Fitting a nanobody to a Bacteroidota plasmid stabilization protein

A largely helical surface that mixes aromatic, aliphatic and charged side chains poses a chemical problem: a binder must cover the greasy parts without leaving polar groups buried and unpaired. Here that surface belongs to a plasmid stabilization protein from Bacteroidota, and the binder is a nanobody that meets it through CDR2 and CDR3. All structures and outcomes are computed, and none has been checked by experiment.

Target sequence: MKIKPFSTELSDEAEADFDKSYEFYYQDSPKVADTLFIRINLSFENIKQNPKSFPVAHKDVRKYVVKKFPFVIYYRIVDAVIQVAAIFHTSRNSEIWDERI

Starting nanobody: QVQLVESGGGLVQPGGSLRLSCAASGSSIGLSASGWYRQAPGKQRELVAHIGLRGTTKYADSVKGRFTISRDNAKNTVYLQMNSLKPEDTAVYYCNEERVIINIADDGSIDYETSWGQGTQVTVSS

Computed backbone of the complex, before any changes:
């Protein structure tokens, strides 16, 4: 019997993080913005395949570094759900732990 | 192979309207971006309107408020509604489609396969 596959769920804050970044890139280059969108979705697929293989950053929150873009996905695993807490540019402060976790 | 066919061009008076269509054959729905471009004689081809993978749109400053790009995924067709047409809108209008190709077996390489239509003439003249 197969184990139930993981699903991905973005918090409102994580979705807003991505929307802001996407719109910023889209103004300058729609292709770069769309490429970022694809990279984020590929990252979700990679996480779902091996959700516990990426480093813990804080408590039960894990950190995935997005390929080819300076972005990090912060997520936690709840049952069979990948809960995405943040999608940040790598230069951002890590104060997320006080407000979102 | 994706083939794009533009239609809806023609001769129209200033202030008139036209609706361009770009019908695609063989396209996958949901993983392509589309754009309308135009080229007047002796000028470079310029972006008129773009619709991205997520449906976000972008317009050239010269057409904002007058032109609207939209996409009907069920019909594999992208439209350009052109209102309040001006003589300076006279050009050959081309659509393109940028289909995303993801190589999962590689390092997750992302390639783009771009297809262009042959163009449709829009002439705005008294």
């Amino acid at each position: 019997m197969k184990i139930k596959p993981f699903s991905t769920e973005l918090s409102d804050e994580a979705e807003a993080d991505f929307d802001k970044s996407y719109e910023f890139y889209y103004q300058d280059s729609p292709k770069v913005a769309d490429t970022l969108f694809i990279r984020i979705n590929l990252s979700f697929e990679n996480i779902k395949q091996n959700p516990k293989s990426f480093p813990v950053a804080h408590k039960d929150v894990r950190k995935y570094v997005v390929k080819k873009f300076p972005f990090v996905i912060y997520y936690r695993i709840v049952d069979a759900v990948i809960q995405v807490a943040a999608i940040f540019h790598t230069s951002r402060n890590s104060e997320i732990w006080d407000e979102r976790i | 192979q994706v083939q794009l066919v533009e239609s809806g061009g023609g001769l129209v008076q200033p202030g008139g309207s036209l609706r361009l269509s770009c019908a695609a054959s063989g396209s996958s729905i949901g993983l392509s971006a589309s754009g309308w471009y135009r080229q007047a004689p002796g000028k470079q081809r310029e972006l008129v309107a773009h619709i991205g993978l997520r449906g976000t749109t972008k317009y050239a400053d010269s057409v904002k408020g007058r032109f609207t790009i939209s996409r009907d995924n069920a019909k594999n067709t992208v439209y350009l509604q052109m209102n309040s047409l001006k003589p300076e809108d006279t050009a050959v209008y081309y659509c393109n489609e940028e289909r995303v190709i993801i190589n999962i077996a590689d390092d997750g390489s992302i390639d783009y396969e771009t297809s262009w239509g042959q163009g449709t003439q829009v002439t705005v003249s008294s």

Residues are numbered sequentially along each chain, not by an antibody scheme. Every swap is in the nanobody, and each variant is compared with the parent sequence, the best design so far.

1. Arg54Phe + Ile104Leu + Tyr112His alters both loops. Arg54 lies against target Phe18, Tyr22 and Phe37 and pairs with Asp19, Ile104 grazes Leu42, and Tyr112 touches Lys31 and hydrogen-bonds to Thr35. The combination is predicted to be harmful. No reliable binding arrangement emerges, so the loss of arginine's charge is only one possible cause.

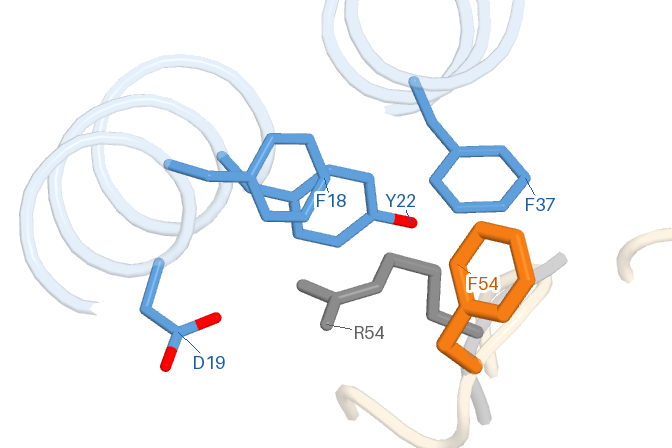
Arg54Phe beside target Phe18, Asp19, Tyr22 and Phe37, with the old side chain gray, the new one orange and target residues blue. Each close-up shows one of several predicted models, with close polar atoms joined by dashes; a bond that most other predictions lack is treated as absent in the text.

2. Thr57Trp enlarges a residue that only brushes target Tyr26. This variant is expected to be a weaker binder. It cannot be placed confidently on the target, perhaps because the bulky indole disturbs CDR2.

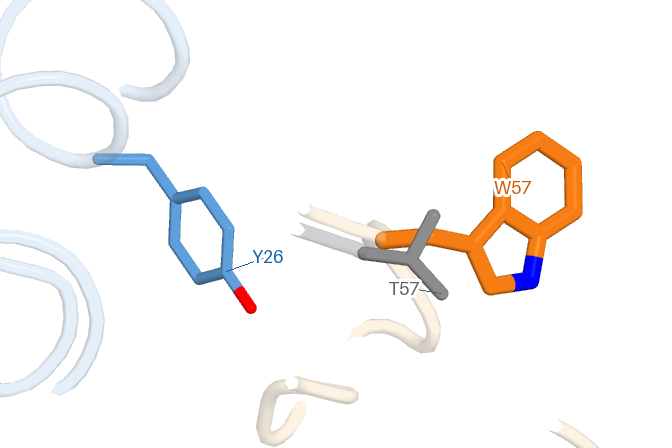
Thr57Trp with target Tyr26.

3. Tyr112Gln replaces the ring that rests on target Lys31 and bonds to Thr35. The swap is computed to be unfavorable. Glutamine keeps the Lys31 contact but loses the hydrogen bond, suggesting that a rigid ring positions a polar group better here.

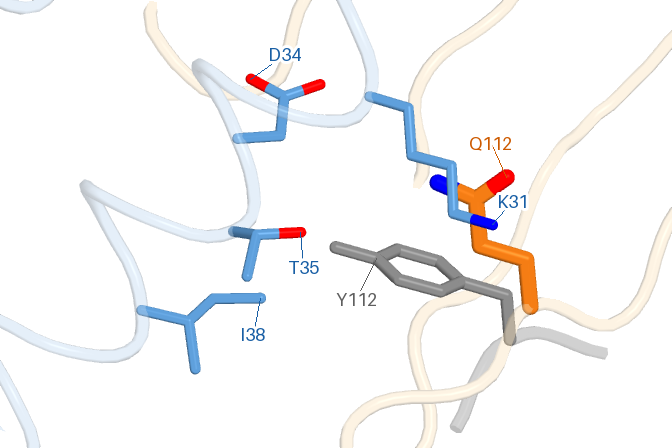
Tyr112Gln among target Lys31, Asp34, Thr35 and Ile38.

4. In His50Tyr + Ile51Val + Asp107Gln, the histidine starts out hydrogen-bonded to target Tyr26 and packed against it and Pro30. Ile51 skims Tyr26, and Asp107 skims target Arg39 and Lys67. The set is predicted to be harmless but no improvement, so the parent sequence stays. Tyr50 retains only Pro30, Val51 has no lasting contact, and Gln107 remains peripheral. Binder Lys58 gains Pro30, possibly offsetting the losses.

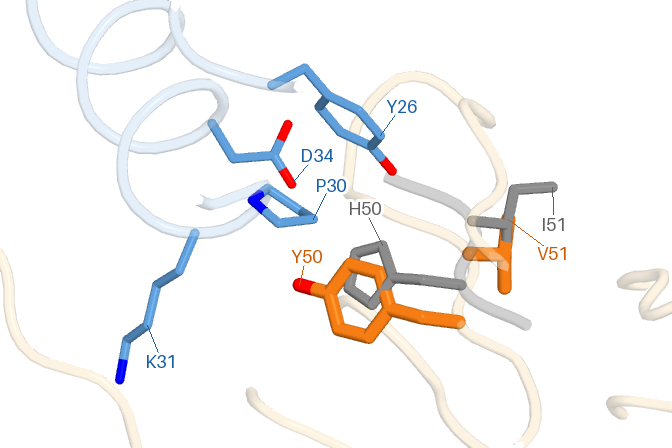
His50Tyr + Ile51Val near target Tyr26 and Pro30.

5. Leu53Ile + Thr56Leu changes two residues whose backbones bond to target Asp34 and Tyr26, respectively. Leu53 also covers Asp34, Phe37 and Ile38, while Thr56 covers Tyr22 and Tyr26. The pair is predicted to be helpful and is carried forward. The backbone bonds survive, and Leu56 extends to target Glu23, although Ile53 gives up Ile38 and binder Lys58 slips off Tyr26. Leucine may cover the aromatic patch better, but neither swap is tested alone.

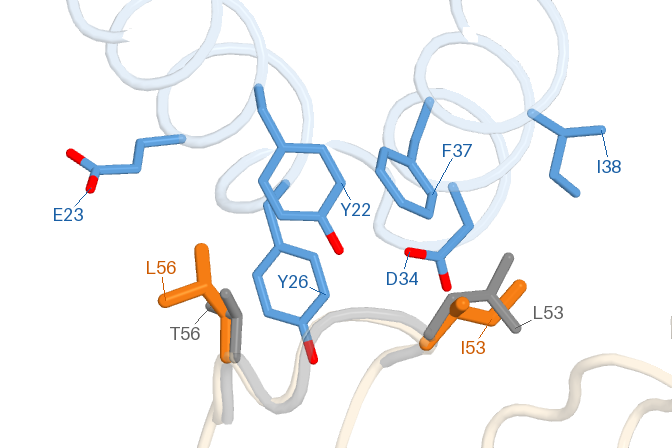
Leu53Ile + Thr56Leu with target Tyr22, Glu23, Tyr26, Asp34, Phe37 and Ile38.

6. His50Leu + Ile110Tyr replaces the histidine bonded to target Tyr26 and an isoleucine lying across Thr35, Ile38 and Arg39. A weaker binder is expected. Leu50 holds only Pro30, Tyr110 loses Ile38, and binder Tyr112 loses its bond to the Thr35 backbone. Both lost hydrogen bonding and poorer nonpolar fit could contribute.

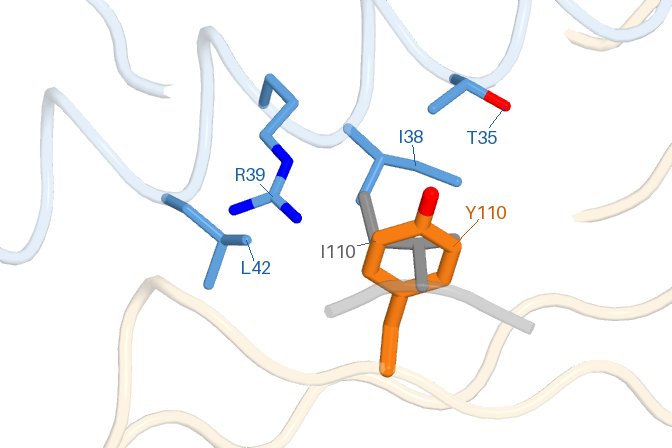
Ile110Tyr beside target Thr35, Ile38, Arg39 and Leu42.

7. Ile53Trp + Gly108Asp + Ile110Val acts where Ile53 meets target Asp34 and Phe37, the Gly108 backbone bonds to Arg39, and Ile110 spans Thr35, Ile38 and Arg39. Together the swaps are computed to be unfavorable. Trp53 keeps its neighbors and Asp108 gains a salt bridge to target Lys67, but Val110 hardly reaches the surface and binder Tyr112 again loses its bond to the Thr35 backbone. These losses may outweigh the new charge pair.

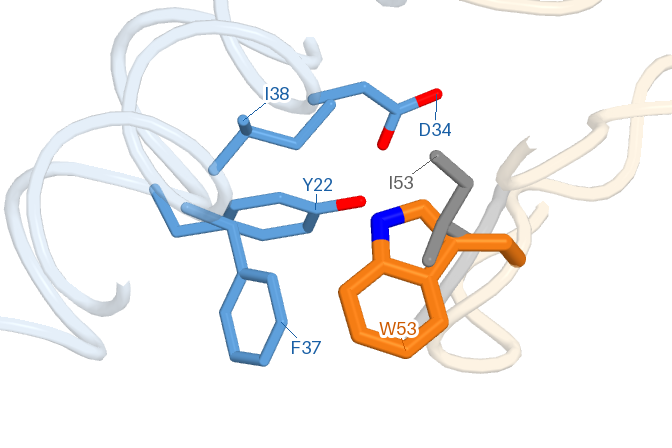
Ile53Trp among target Tyr22, Asp34, Phe37 and Ile38.

8. Val100Pro + Asp107Thr + Tyr112Trp reworks CDR3. In the current parent sequence, Val100 touches target Ile38, Asp107 forms salt bridges with Lys67 and Lys68, and Tyr112 engages Lys31 and Thr35. The variant is expected to be a stronger binder and becomes the parent sequence. Pro100 keeps Ile38, Thr107 makes no stable contact, and Trp112 spreads over Lys31, Asp34, Thr35 and Ile38 while bonding to Thr35. The broader ring plausibly repays the lost salt bridges, though proline may also stiffen the loop.

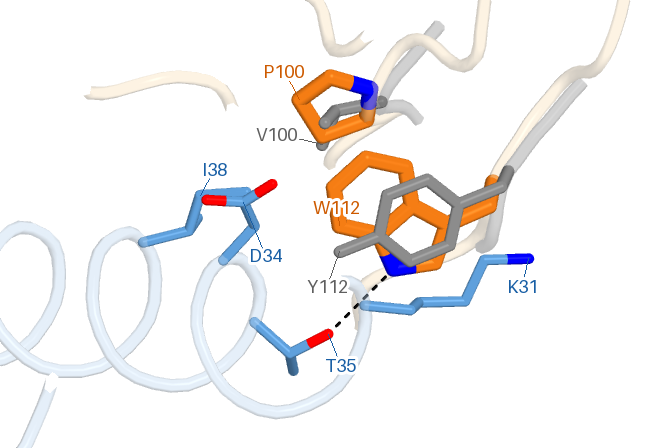
Tyr112Trp + Val100Pro with target Lys31, Asp34, Thr35 and Ile38.

9. Arg54Trp + Pro100Tyr puts rings in place of the arginine paired with target Asp19 and the proline on Ile38. The change is predicted to be harmful. Trp54 keeps the aromatic neighbors and hydrogen-bonds to Asp19 and, through the backbone, Tyr22, while Tyr100 still meets Ile38. A neutral bond may be a poor substitute for the salt bridge, or the loop may miss proline's rigidity.

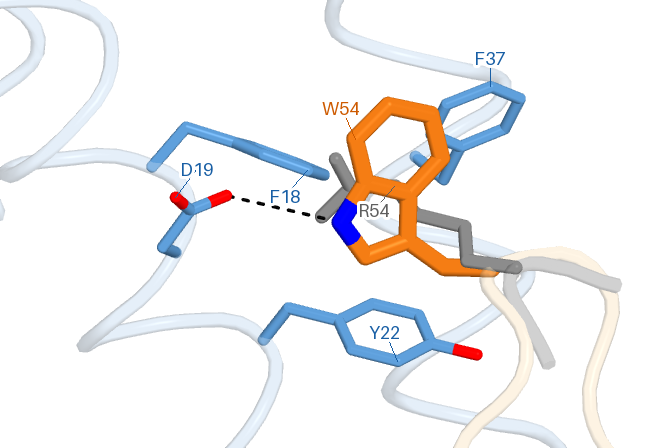
Arg54Trp beside target Phe18, Asp19, Tyr22 and Phe37.

10. Ile51Ser + Thr57Tyr exchanges two residues at the fringe of target Tyr26. This pair is computed to be unfavorable. Both remain marginal, and binder Lys58 gains target Pro30, so the contacts do not explain the result.

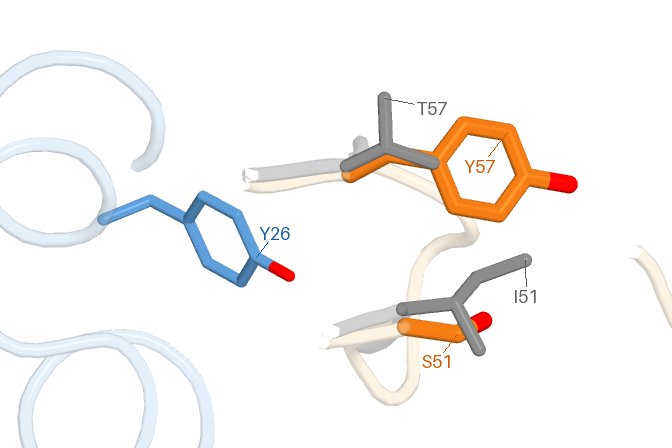
Ile51Ser + Thr57Tyr near target Tyr26.

11. Gly52Ser adds a side chain where glycine makes a backbone hydrogen bond to target Tyr26. Predicted to be helpful, the swap joins the parent sequence. Serine trades that bond for packing against Tyr26 and a hydrogen bond to target Tyr22, and binder Arg54 gains a backbone bond to Tyr22. A small hydroxyl seems well suited to the space by these tyrosines.

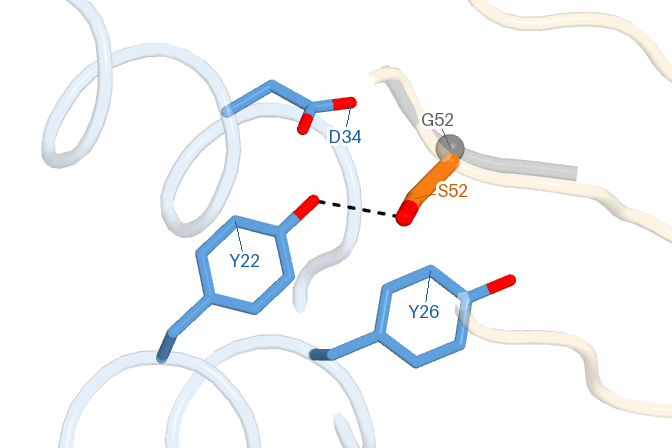
Gly52Ser with target Tyr22, Tyr26 and Asp34.

12. Ile51Leu + Pro100Asp + Ile110Val changes a residue grazing target Tyr26 and two that rest on Ile38, with Ile110 also reaching Arg39. A much weaker binder is expected. Leu51 stays marginal, Asp100 sits against Ile38, and Val110 loses Arg39. Binder Ile102 also leaves Ile38, and His50 loses its backbone bond to Tyr26. Pressing a carboxylate onto a hydrophobic residue is probably part of the cost.

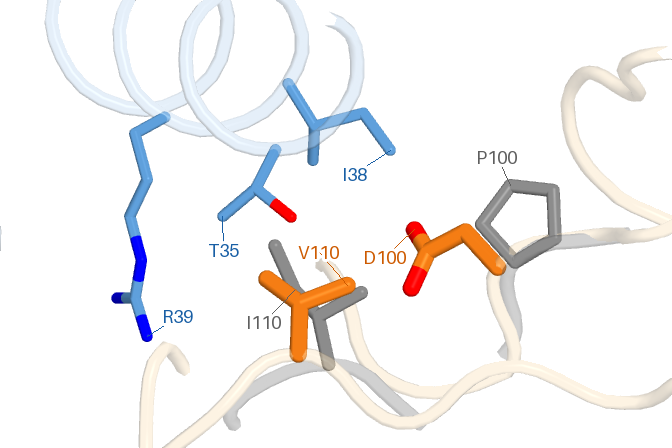
Ile110Val + Pro100Asp beside target Thr35, Ile38 and Arg39.

13. Ile53Lys + Leu56Ile + Thr107Tyr involves Ile53 on target Asp34 and Phe37, Leu56 on Tyr22, Glu23 and Tyr26, and Thr107 loosely near Arg39, Lys67 and Lys68. The set is computed to be strongly unfavorable. Tyr107 gains contacts with target Arg39, Asn46 and Lys67, but Lys53 loses Phe37 and the Asp34 backbone bond, and Ile56 loses Glu23. Bonds from binder Arg54 to Tyr22 and Trp112 to Thr35 also vanish. Gains at the rim apparently cannot repay damage at the center.

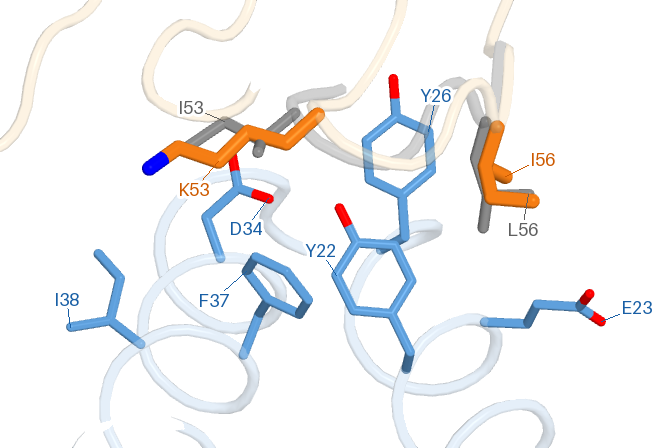
Leu56Ile + Ile53Lys with target Tyr22, Glu23, Tyr26, Asp34 and Phe37.

14. Arg54Tyr + Gly108Ser replaces the charged partner of target Asp19 and the glycine bonded to Arg39. The result is predicted to be harmful. Tyr54 keeps the aromatic packing and hydrogen-bonds to Asp19, while the Arg39 backbone bond shifts from position 108 to binder Thr107. As with tryptophan, the missing positive charge is a plausible cause.

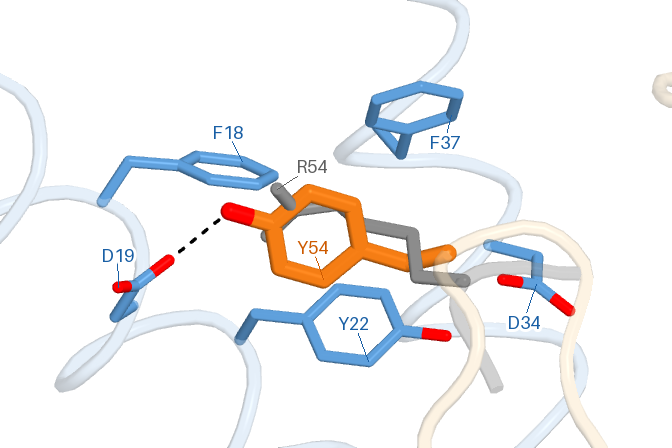
Arg54Tyr among target Phe18, Asp19, Tyr22 and Phe37.

15. His50Tyr + Gly108Asp revisits the histidine on target Tyr26 and Pro30 and the glycine at Arg39. This variant is expected to be a far weaker binder. Asp108 keeps the backbone bond and pairs with target Lys67, but Tyr50 loses Tyr26, binder Arg54 loses its Tyr22 bond, and Leu56 leaves Glu23. Since Tyr50 is tolerated in variant 4, the cost may lie with Asp108 or with how tyrosine fits the altered CDR2.

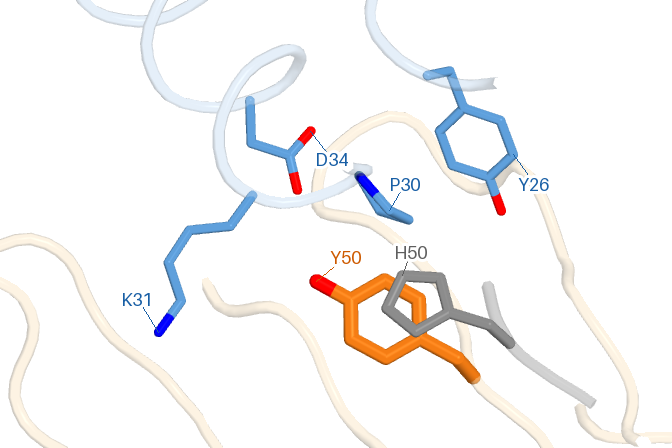
His50Tyr near target Tyr26, Pro30, Lys31 and Asp34.

16. Lys58Thr shortens a side chain that lies along target Tyr26 and bonds to the Gln27 backbone. The swap is computed to be unfavorable. Binder Thr58 and Thr57 now bond to Tyr26, but the Gln27 link disappears and His50 loses its hold on Tyr26. The new bonds seem to displace a better arrangement.

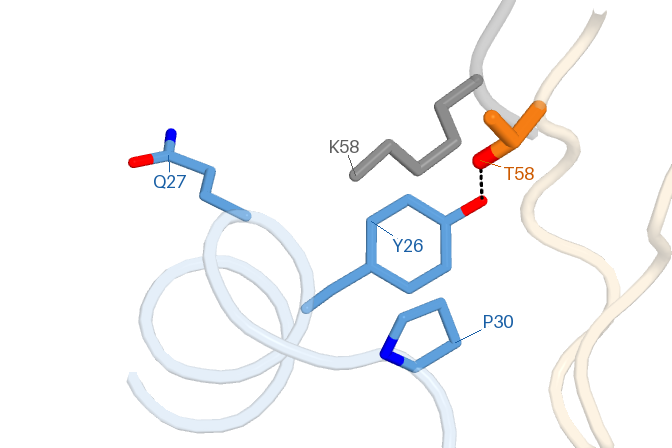
Lys58Thr with target Tyr26, Gln27 and Pro30.

17. Ile53Tyr places a ring where isoleucine contacts target Asp34 and Phe37. It is predicted to be very harmful. Tyrosine touches the same residues, yet the backbone bond to Asp34 is lost, as is that from binder Arg54 to target Tyr22. The larger side chain probably pushes the loop out of register.

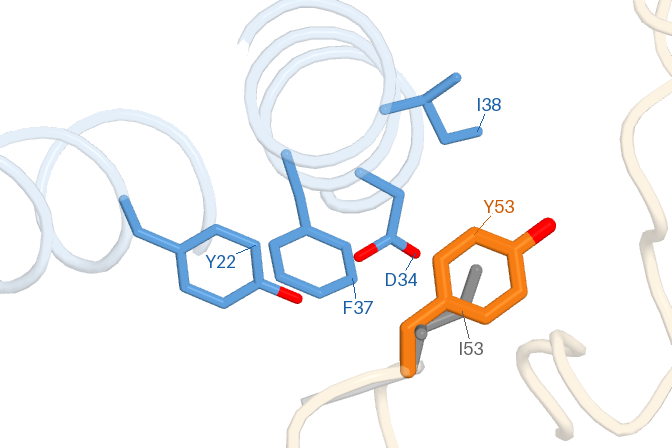
Ile53Tyr among target Tyr22, Asp34, Phe37 and Ile38.

The best design is variant 11, which carries Gly52Ser + Leu53Ile + Thr56Leu + Val100Pro + Asp107Thr + Tyr112Trp. Its interface is modelled with confidence, and it is expected to be a much stronger binder than the starting nanobody.

Final nanobody: QVQLVESGGGLVQPGGSLRLSCAASGSSIGLSASGWYRQAPGKQRELVAHISIRGLTKYADSVKGRFTISRDNAKNTVYLQMNSLKPEDTAVYYCNEERPIINIADTGSIDWETSWGQGTQVTVSS

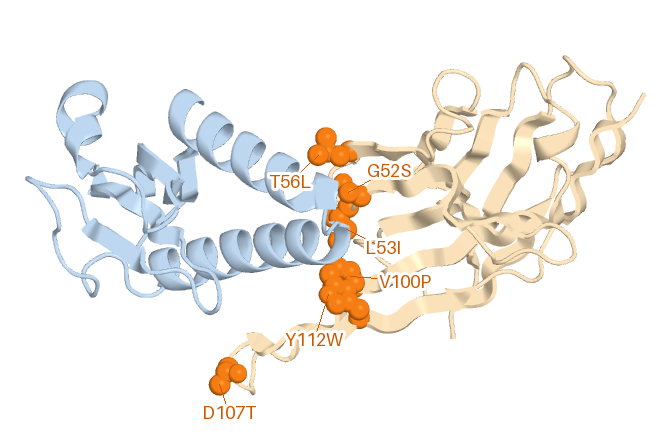
The final complex, with the target pale blue, the binder pale orange and side chains that differ from the start as orange spheres.

The predictions favor a CDR2 fitted closely around target Tyr22, Tyr26 and Phe37. That means hydrogen-bonding histidine at binder position 50, a small hydroxyl at 52, a compact aliphatic residue at 53 that preserves the backbone bond to Asp34, leucine at 56 and a long lysine at 58. Arginine at 54 both covers the aromatic patch and pairs with target Asp19.

In CDR3, they favor nonpolar cover for target Ile38 from Pro100, Ile102, Ile110 and Trp112, with the tryptophan also bonding to Thr35 and Gly108 holding Arg39 through its backbone. They argue against bulky rings at 53 or 57, threonine at 58 and glutamine at 112. Less directly, because those swaps come in groups, they disfavor neutral rings at 54, an acid at 100 and a shorter side chain at 110. Extra contacts near target Lys67 appear not to be worth any loss of central packing or backbone hydrogen bonds.